Antibody Fv variants against a bacterial cupin type-2 domain-containing protein

The target was a bacterial cupin type-2 domain-containing protein: MKILLKSVILFCMCISFQTINAQDKTYTIEDCVNTFSKDEAIPTKVGYQYWFADKDFLDGRTLKLSVVAPGKSTHAPHQHHEDEFFYVLEGTAKFYLNGKEVVVEANTSLYCPPNSMHGISNAGAIELKYLVIKKYEKQ

The starting Fv, with heavy (HC) and light (LC) chains each numbered sequentially, was: VH: QVELVQSGAEVKKPGESLKISCKGSGYKFRRRYVGWVRQAPGKGLEWMGIIALFSSNTRYSPSFQGQVTISADKSISTAYLQWSSLKASDTAMYYCATSKNSSQPLGYWGQGTLVTVSS VL: DIALTQPASVSGSPGQSITISCTGTSSDIEELDSLSWYQQHPGKAPKLMIYDEDLRPSGVSNRFSGSKSGNTASLTISGLQAEDEADYYCSSYNEDREIKVFGGGTKLTVL

Predicted starting complex, target first:
Amino acid sequence: MKILLKSVILFCMCISFQTINAQDKTYTIEDCVNTFSKDEAIPTKVGYQYWFADKDFLDGRTLKLSVVAPGKSTHAPHQHHEDEFFYVLEGTAKFYLNGKEVVVEANTSLYCPPNSMHGISNAGAIELKYLVIKKYEKQ
Amino acid sequence: QVELVQSGAEVKKPGESLKISCKGSGYKFRRRYVGWVRQAPGKGLEWMGIIALFSSNTRYSPSFQGQVTISADKSISTAYLQWSSLKASDTAMYYCATSKNSSQPLGYWGQGTLVTVSS
Amino acid sequence: DIALTQPASVSGSPGQSITISCTGTSSDIEELDSLSWYQQHPGKAPKLMIYDEDLRPSGVSNRFSGSKSGNTASLTISGLQAEDEADYYCSSYNEDREIKVFGGGTKLTVL
Repeated sequence: MKILLKSVILFCMCISFQTINAQDKTYTIEDCVNTFSKDEAIPTKVGYQYWFADKDFLDGRTLKLSVVAPGKSTHAPHQHHEDEFFYVLEGTAKFYLNGKEVVVEANTSLYCPPNSMHGISNAGAIELKYLVIKKYEKQ
Repeated sequence: QVELVQSGAEVKKPGESLKISCKGSGYKFRRRYVGWVRQAPGKGLEWMGIIALFSSNTRYSPSFQGQVTISADKSISTAYLQWSSLKASDTAMYYCATSKNSSQPLGYWGQGTLVTVSS
Repeated sequence: DIALTQPASVSGSPGQSITISCTGTSSDIEELDSLSWYQQHPGKAPKLMIYDEDLRPSGVSNRFSGSKSGNTASLTISGLQAEDEADYYCSSYNEDREIKVFGGGTKLTVL
């Protein structure tokens, strides 16, 4: 009686709760594949962006493509608590960090520490394409 | 080209429950957000809240938090707005509209669902 | 927490240009964010006319233009036509609270 009670009843209760919680948070393989689509891209004043994962995908973790015309940037250098990465896919980027600048080419990772003054702009003659990887903390 | 089709008009009594729907169409609509907007007779637009169809993550205007439930079924590209107990003050036109994310504009709008709550 | 103030009404004659203002009153935000404008004819759903302060969706006439300076945005309609008679709403996004707000609306009359 005791052994049957402690093991089976507890696990049966867990099984019952599983059916209640089978809902919208199940991800299929198709849900996990997001191929760039220009029609779903968001135009900006200097190019466009595409969110492969936005703040609502998981727990604030995002993955965004930014595309920026020659000589342009999406905004001036700025500061926030969250850290982030840029990854340059194509073109030439000028990276600003806390009063210093460097020009980099494709296949370069750029890290923006928490609370740093940071920015990225197109220093080349073709479109700059880069990923932005950031986790937003607020919900 | 995105289309939103809302469920038909409703006439209800105070205290009754109600769930209205907004079905979207178009390629990758499951990646869209659906917002709900109220317009009381002769009044302006009020943003109620928004849901990400993909994850069902929701945000509510403070004025509507706890007053309604926004939900979705991404498998049929449908968002819902629901009341557990209607009040006469819930009489309004309710629009659904879609956006590419929570900060983006409401680019496509449904036709509206008129909800009338009276004794 | 953001309130958007619009004039209750504006009027103009066919062919004129008119401007509708939208001013934010938030202690926490210096500038309007993700500002958009919607047109609503009587009995119809709203239609997006301007987004991101000054961008037009495909299919919106270039007679409609938007601008923003600080916490004030403007919708300008040039070459006013009878069919422009409608209600116009501005809308902004509060990133800290992750909510949208509509202005109170402006009734445009074409005389």

Every structure and outcome here reflects a computed view of the interface, not a laboratory measurement.

1. HC p.Asn57Val, in CDR-H2, came out ahead of the starting design in the prediction. Asparagine had rested against target Asp56 and hydrogen-bonded to its backbone. Valine kept only the packing, while LC Leu55 gained contact with target Lys45. The hydrogen bond appeared dispensable, with a compact nonpolar side chain sufficient at this spot. This variant became the incumbent, the design on which the next swap was made.

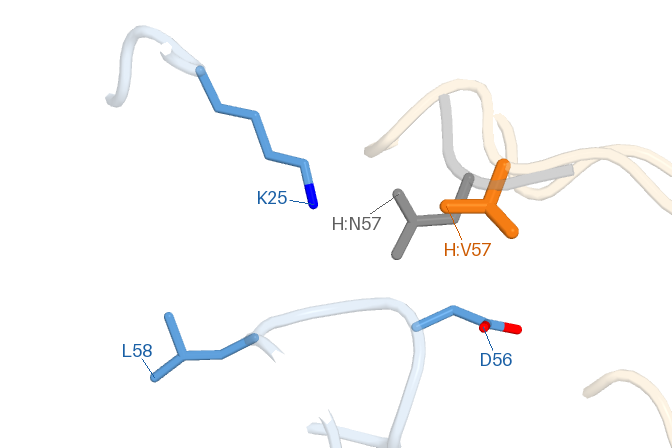
HC p.Asn57Val beside target Lys25, Asp56 and Leu58, with the old side chain gray, the new one orange and target residues blue. Throughout, dashed lines are the polar contacts of just the one model drawn; only those that persist from model to model count as bonds in the text.

2. HC p.Arg31Lys/p.Arg59Gly was computed to be strongly unfavorable. In CDR-H1, lysine preserved arginine's hydrogen bonds to the backbone of target Asp31 and Val33 but lost its packing against target Asn34. In CDR-H2, glycine removed a salt bridge to target Asp56, along with a like-charge approach to target Lys55. The LC Glu98 bridge to target Lys55 and the HC Lys28 bond to target Asn34 also disappeared. Lost charge pairing plausibly outweighed any relief of repulsion, although neither swap was tested alone.

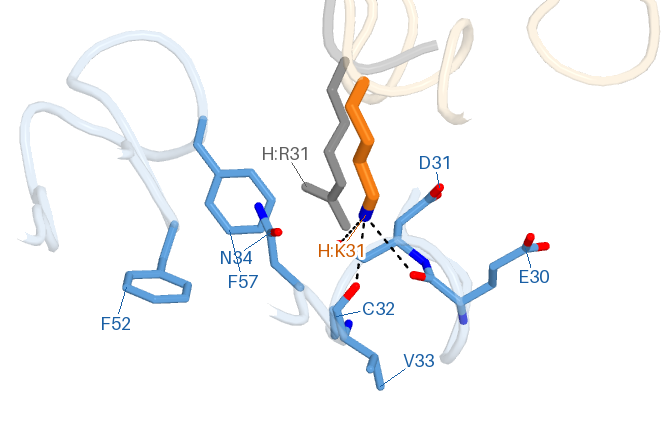
HC p.Arg31Lys among target residues including Asp31, Val33 and Asn34.

3. HC p.Arg30Asn left the prediction about level and was not kept. Arginine in this CDR-H1 position had formed a salt bridge with target Asp31, whereas asparagine made no lasting contact. HC Arg31 gained a hydrogen bond to the backbone of target Phe52. The bridge may have been expendable because HC Lys74 also paired with that aspartate.

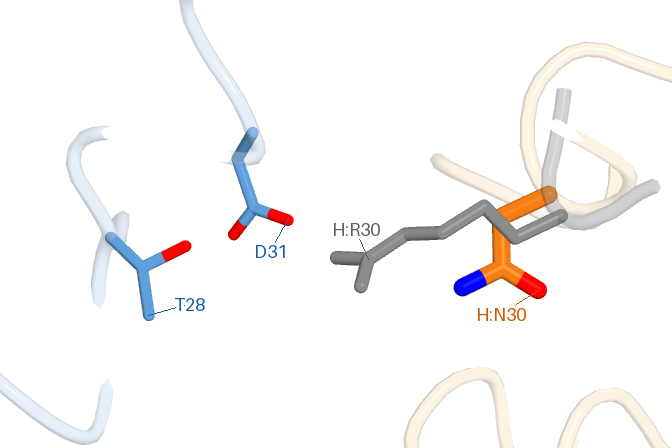
HC p.Arg30Asn near target Thr28 and Asp31.

4. HC p.Tyr27Ile was computed to be roughly neutral. Neither the aromatic ring nor its branched replacement in CDR-H1 engaged the target consistently. HC Arg31 picked up a hydrogen bond to the backbone of target Glu30 without evident benefit, and the incumbent stayed.

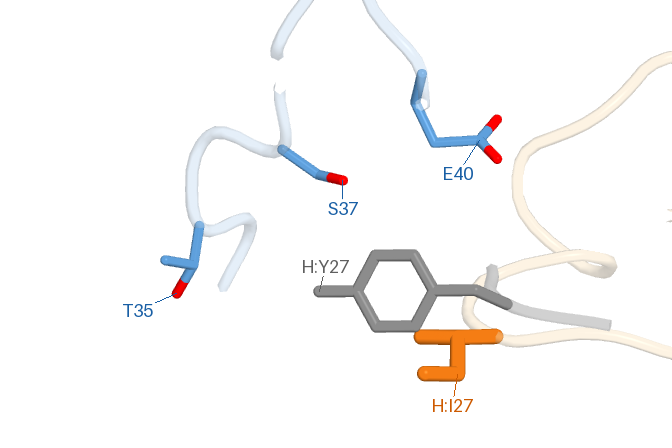
HC p.Tyr27Ile with target Thr35, Ser37 and Glu40.

5. The CDR-H2 pair HC p.Phe54Leu/p.Val57Tyr came out behind in the prediction. Leucine retained phenylalanine's contacts with target Asp31 and Phe57 but not with target Tyr27, and the new tyrosine lay against target Asp56 as valine had. Around them, HC Arg59 lost its salt bridge to target Asp56, which gained a hydrogen bond from HC Ser102, and target Lys55 exchanged LC Glu98 for LC Glu95 as its partner. This rearrangement may have been costly, but the pair alone could not show which swap was responsible.

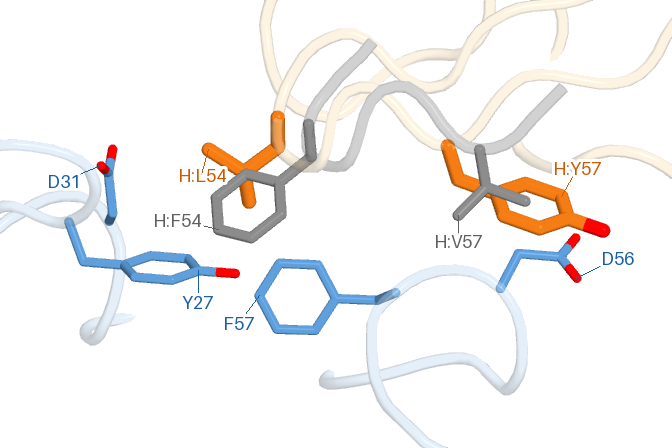
HC p.Phe54Leu/p.Val57Tyr beside target Tyr27, Asp31, Asp56 and Phe57.

6. HC p.Phe54Leu by itself was computed to be favorable and joined HC Val57 in the incumbent. Leucine again packed against target Asp31 and Phe57 without reaching target Tyr27. HC Ser55 gained contact with target Lys25, while HC Lys28 lost hydrogen bonds to target Asn34, Thr35 and Tyr50. A smaller aliphatic group may have let the loop settle more comfortably. The comparison also implicated HC Tyr57 in the preceding setback, perhaps because its ring crowded the charge pairs around target Asp56.

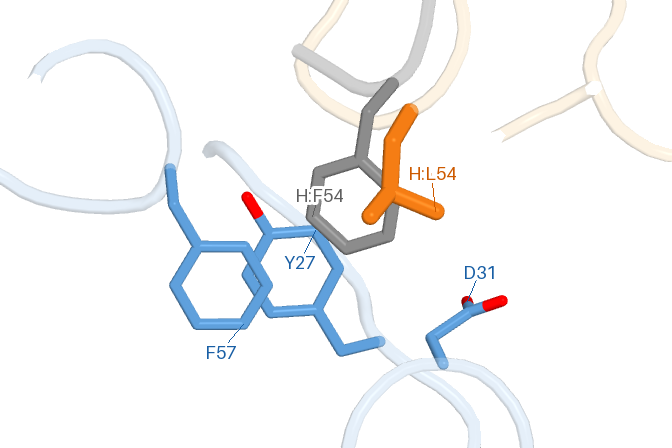
HC p.Phe54Leu with target Tyr27, Asp31 and Phe57.

7. With LC p.Leu35Val, the prediction was essentially unchanged, and leucine was retained. This CDR-L1 position had no stable contact with the target before or after shortening. LC Glu98 came close to the like charge of target Asp56, at no apparent net cost.

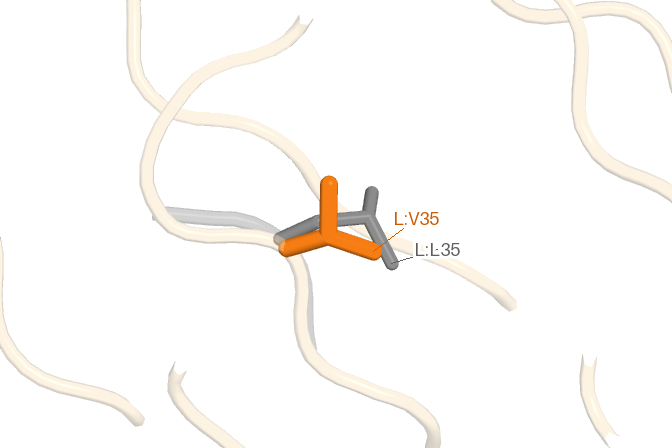
LC p.Leu35Val, with no target residue near enough to be drawn.

8. HC p.Gln104Trp/LC p.Glu53Tyr fell behind the incumbent in the prediction. In CDR-H3, tryptophan extended glutamine's packing on target Ile42 to include target Pro43. In CDR-L2, glutamate had only grazed target Lys45, and tyrosine held no contact. Removing a negative charge near that lysine could have hurt, as could fitting in a bulky indole; the two effects were not separated.

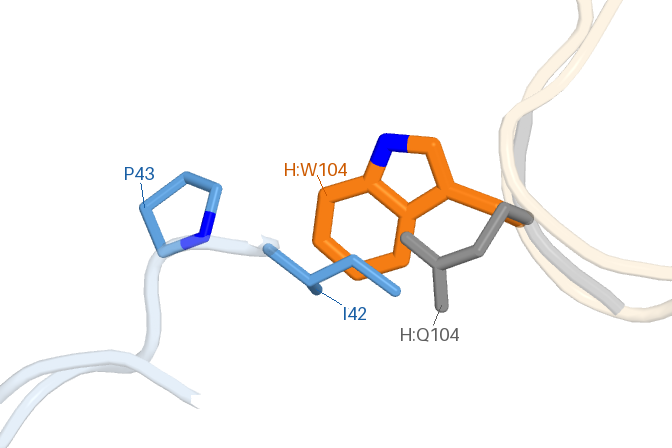
HC p.Gln104Trp beside target Ile42 and Pro43.

9. HC p.Leu54Tyr/LC p.Tyr51Val was computed to be unfavorable. The new HC tyrosine reached target Tyr27 as well as Asp31 and Phe57, while the LC framework valine gave up a glancing contact with target Pro43. HC Lys28 recovered its hydrogen bonds and HC Ser55 left target Lys25, recreating the pattern seen with HC Phe54. That was consistent with a preference for leucine over an aromatic ring, though the LC swap may have contributed.

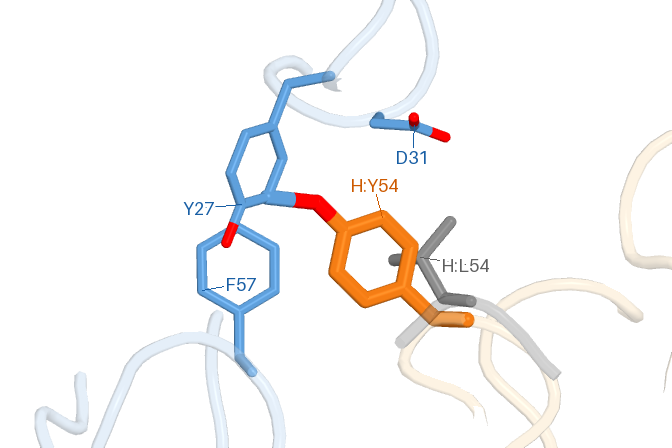
HC p.Leu54Tyr near target Tyr27, Asp31 and Phe57.

10. HC p.Leu53Met finished about even in the prediction and was not carried forward. Neither hydrophobic side chain at this CDR-H2 position made a persistent target contact. HC Lys28 regained its bonds to target Asn34, Thr35 and Tyr50, and HC Lys74 lost one to the backbone of target Thr26, with little overall effect.

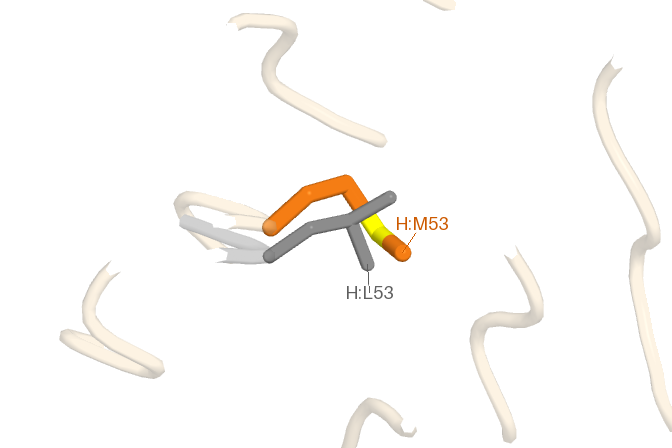
HC p.Leu53Met, with no target residue within drawing range.

11. The single swap HC p.Tyr33Lys came out behind in the prediction. The CDR-H1 tyrosine had both packed against and hydrogen-bonded to target Asp54 and Asp56. Lysine formed a salt bridge with the former and merely packed against the latter. Elsewhere, the HC Lys28 bonds returned and HC Ser55 lost contact with target Lys25. Despite its complementary charge, a flexible lysine apparently served this acidic pair less well than a rigid ring bearing a hydroxyl.

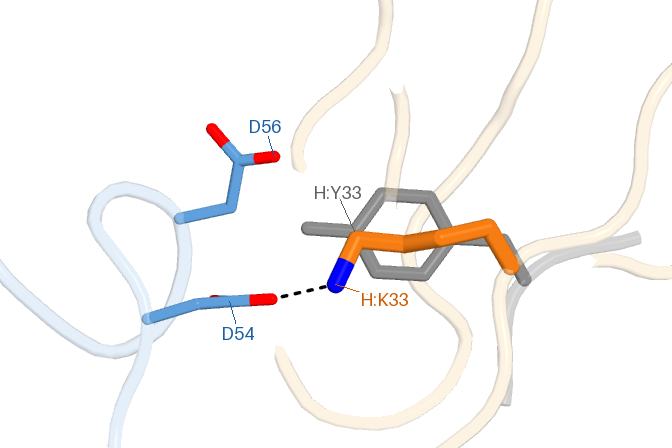
HC p.Tyr33Lys with target Asp54 and Asp56.

12. For HC p.Tyr27Val/p.Arg32Thr, both in CDR-H1, the computed effect was unfavorable. In the incumbent, HC Tyr27 now lay against target Ser37, and HC Arg32 formed a salt bridge with target Glu40. Neither shorter replacement held a contact, although HC Lys28 gained packing on target Glu40 and a bond to the backbone of target Thr35. Since isoleucine had been tolerated at HC position 27, the lost bridge was the likelier cause, though it was not isolated.

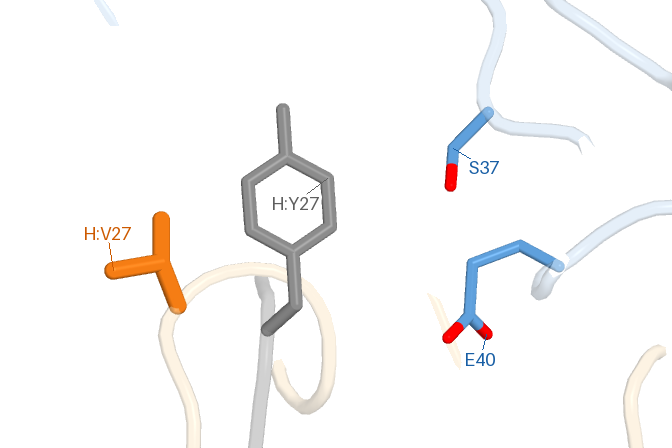
HC p.Tyr27Val near target Ser37 and Glu40.

13. HC p.Tyr27His made no clear difference to the prediction, so the incumbent stood. Tyrosine's packing against target Ser37 gave way to marginal contacts with target Ser37 and Glu40, again suggesting that this position contributed little. The HC Lys28 hydrogen bonds reappeared, but they had by now accompanied both neutral and unfavorable variants and were a poor guide to outcome.

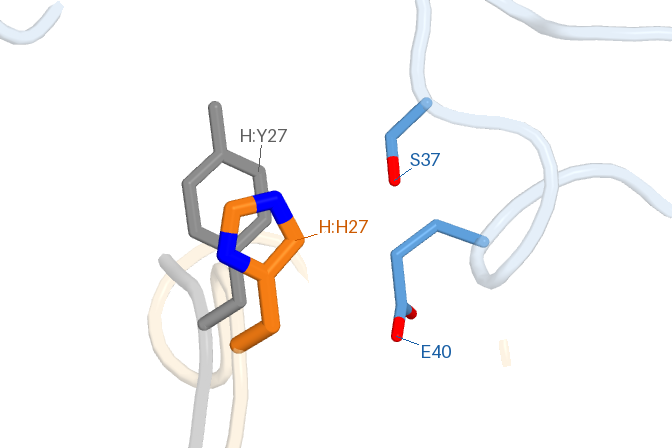
HC p.Tyr27His beside target Ser37 and Glu40.

14. HC p.Asn101Tyr, in CDR-H3, was computed to be unfavorable. Asparagine had only brushed target Ile42, Trp51 and Asp54; tyrosine packed against them all and hydrogen-bonded to the backbone of target Trp51. Neighboring HC Lys100 lost its packing on target Ile42 and gained a bond to the backbone of target Glu40. The richer contacts did not explain the result, although the large ring may have displaced its neighbor.

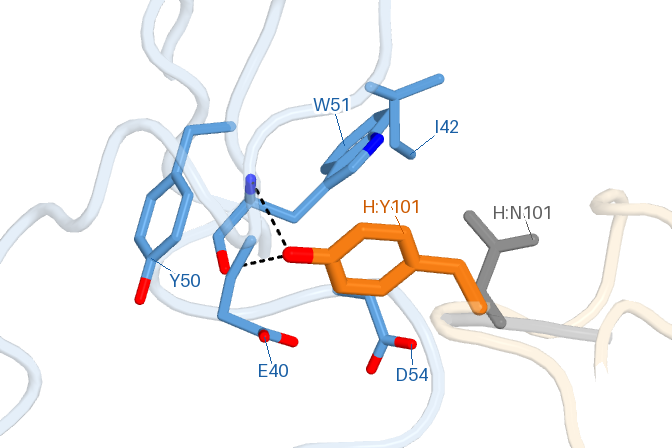
HC p.Asn101Tyr among target Glu40, Ile42, Tyr50, Trp51 and Asp54.

15. HC p.Asn101Leu/p.Gly107Asp came out ahead in the prediction, and both CDR-H3 swaps were kept. Leucine turned asparagine's faint contacts with target Ile42, Trp51 and Asp54 into full packing, while HC Lys100 stayed on target Ile42. A medium-sized nonpolar side chain plausibly suited this partly hydrophobic patch better than tyrosine had. HC position 107 had no regular target contact as either glycine or aspartate, but an indirect contribution through loop shape could not be excluded.

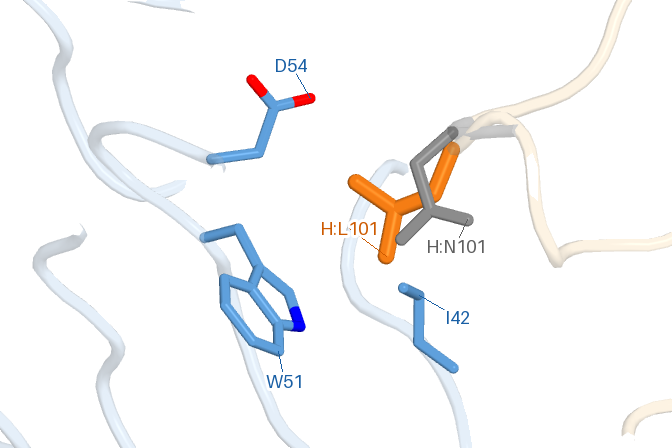
HC p.Asn101Leu with target Ile42, Trp51 and Asp54.

The best design overall carried HC p.Phe54Leu/p.Asn57Val/p.Asn101Leu/p.Gly107Asp and came out far ahead of the start in the prediction, with a confidently modelled interface. Its sequence was: VH: QVELVQSGAEVKKPGESLKISCKGSGYKFRRRYVGWVRQAPGKGLEWMGIIALLSSVTRYSPSFQGQVTISADKSISTAYLQWSSLKASDTAMYYCATSKLSSQPLDYWGQGTLVTVSS VL: DIALTQPASVSGSPGQSITISCTGTSSDIEELDSLSWYQQHPGKAPKLMIYDEDLRPSGVSNRFSGSKSGNTASLTISGLQAEDEADYYCSSYNEDREIKVFGGGTKLTVL

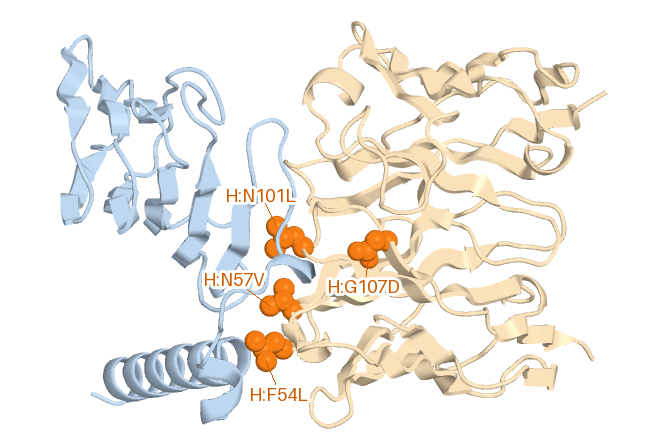
The whole final complex, with the target pale blue, the binder pale orange and side chains that differ from the start as orange spheres.

Against this target, the predictions favored a mainly HC interface that paired charges with acidic residues and added modest nonpolar packing. HC Tyr33, spanning target Asp54 and Asp56, was preferred to lysine. HC Arg31 on the backbone of target Glu30, Asp31 and Val33, HC Arg32 at target Glu40, and HC Arg59 at target Asp56 also looked worth keeping, on the evidence of paired swaps. Further bridges, never varied directly, joined HC Lys74 to target Asp31, LC Asp54 to target Lys45, and LC Glu98 to target Lys55.

For packing, the predictions favored aliphatic side chains: HC Val57 against target Asp56, and HC Leu54 against target Asp31, Phe57 and, in the final model, Tyr27. HC Leu101 against target Ile42 and Trp51 was favored in combination with HC Asp107. HC positions 27, 30 and 53 and LC position 35 tolerated the single swaps tried. The changes to avoid were tyrosine at HC positions 57 and 101 and, less certainly, large rings at HC positions 54 and 104 or the swaps tried at LC positions 51 and 53. A side chain's fit appeared to matter more than how many target residues it touched.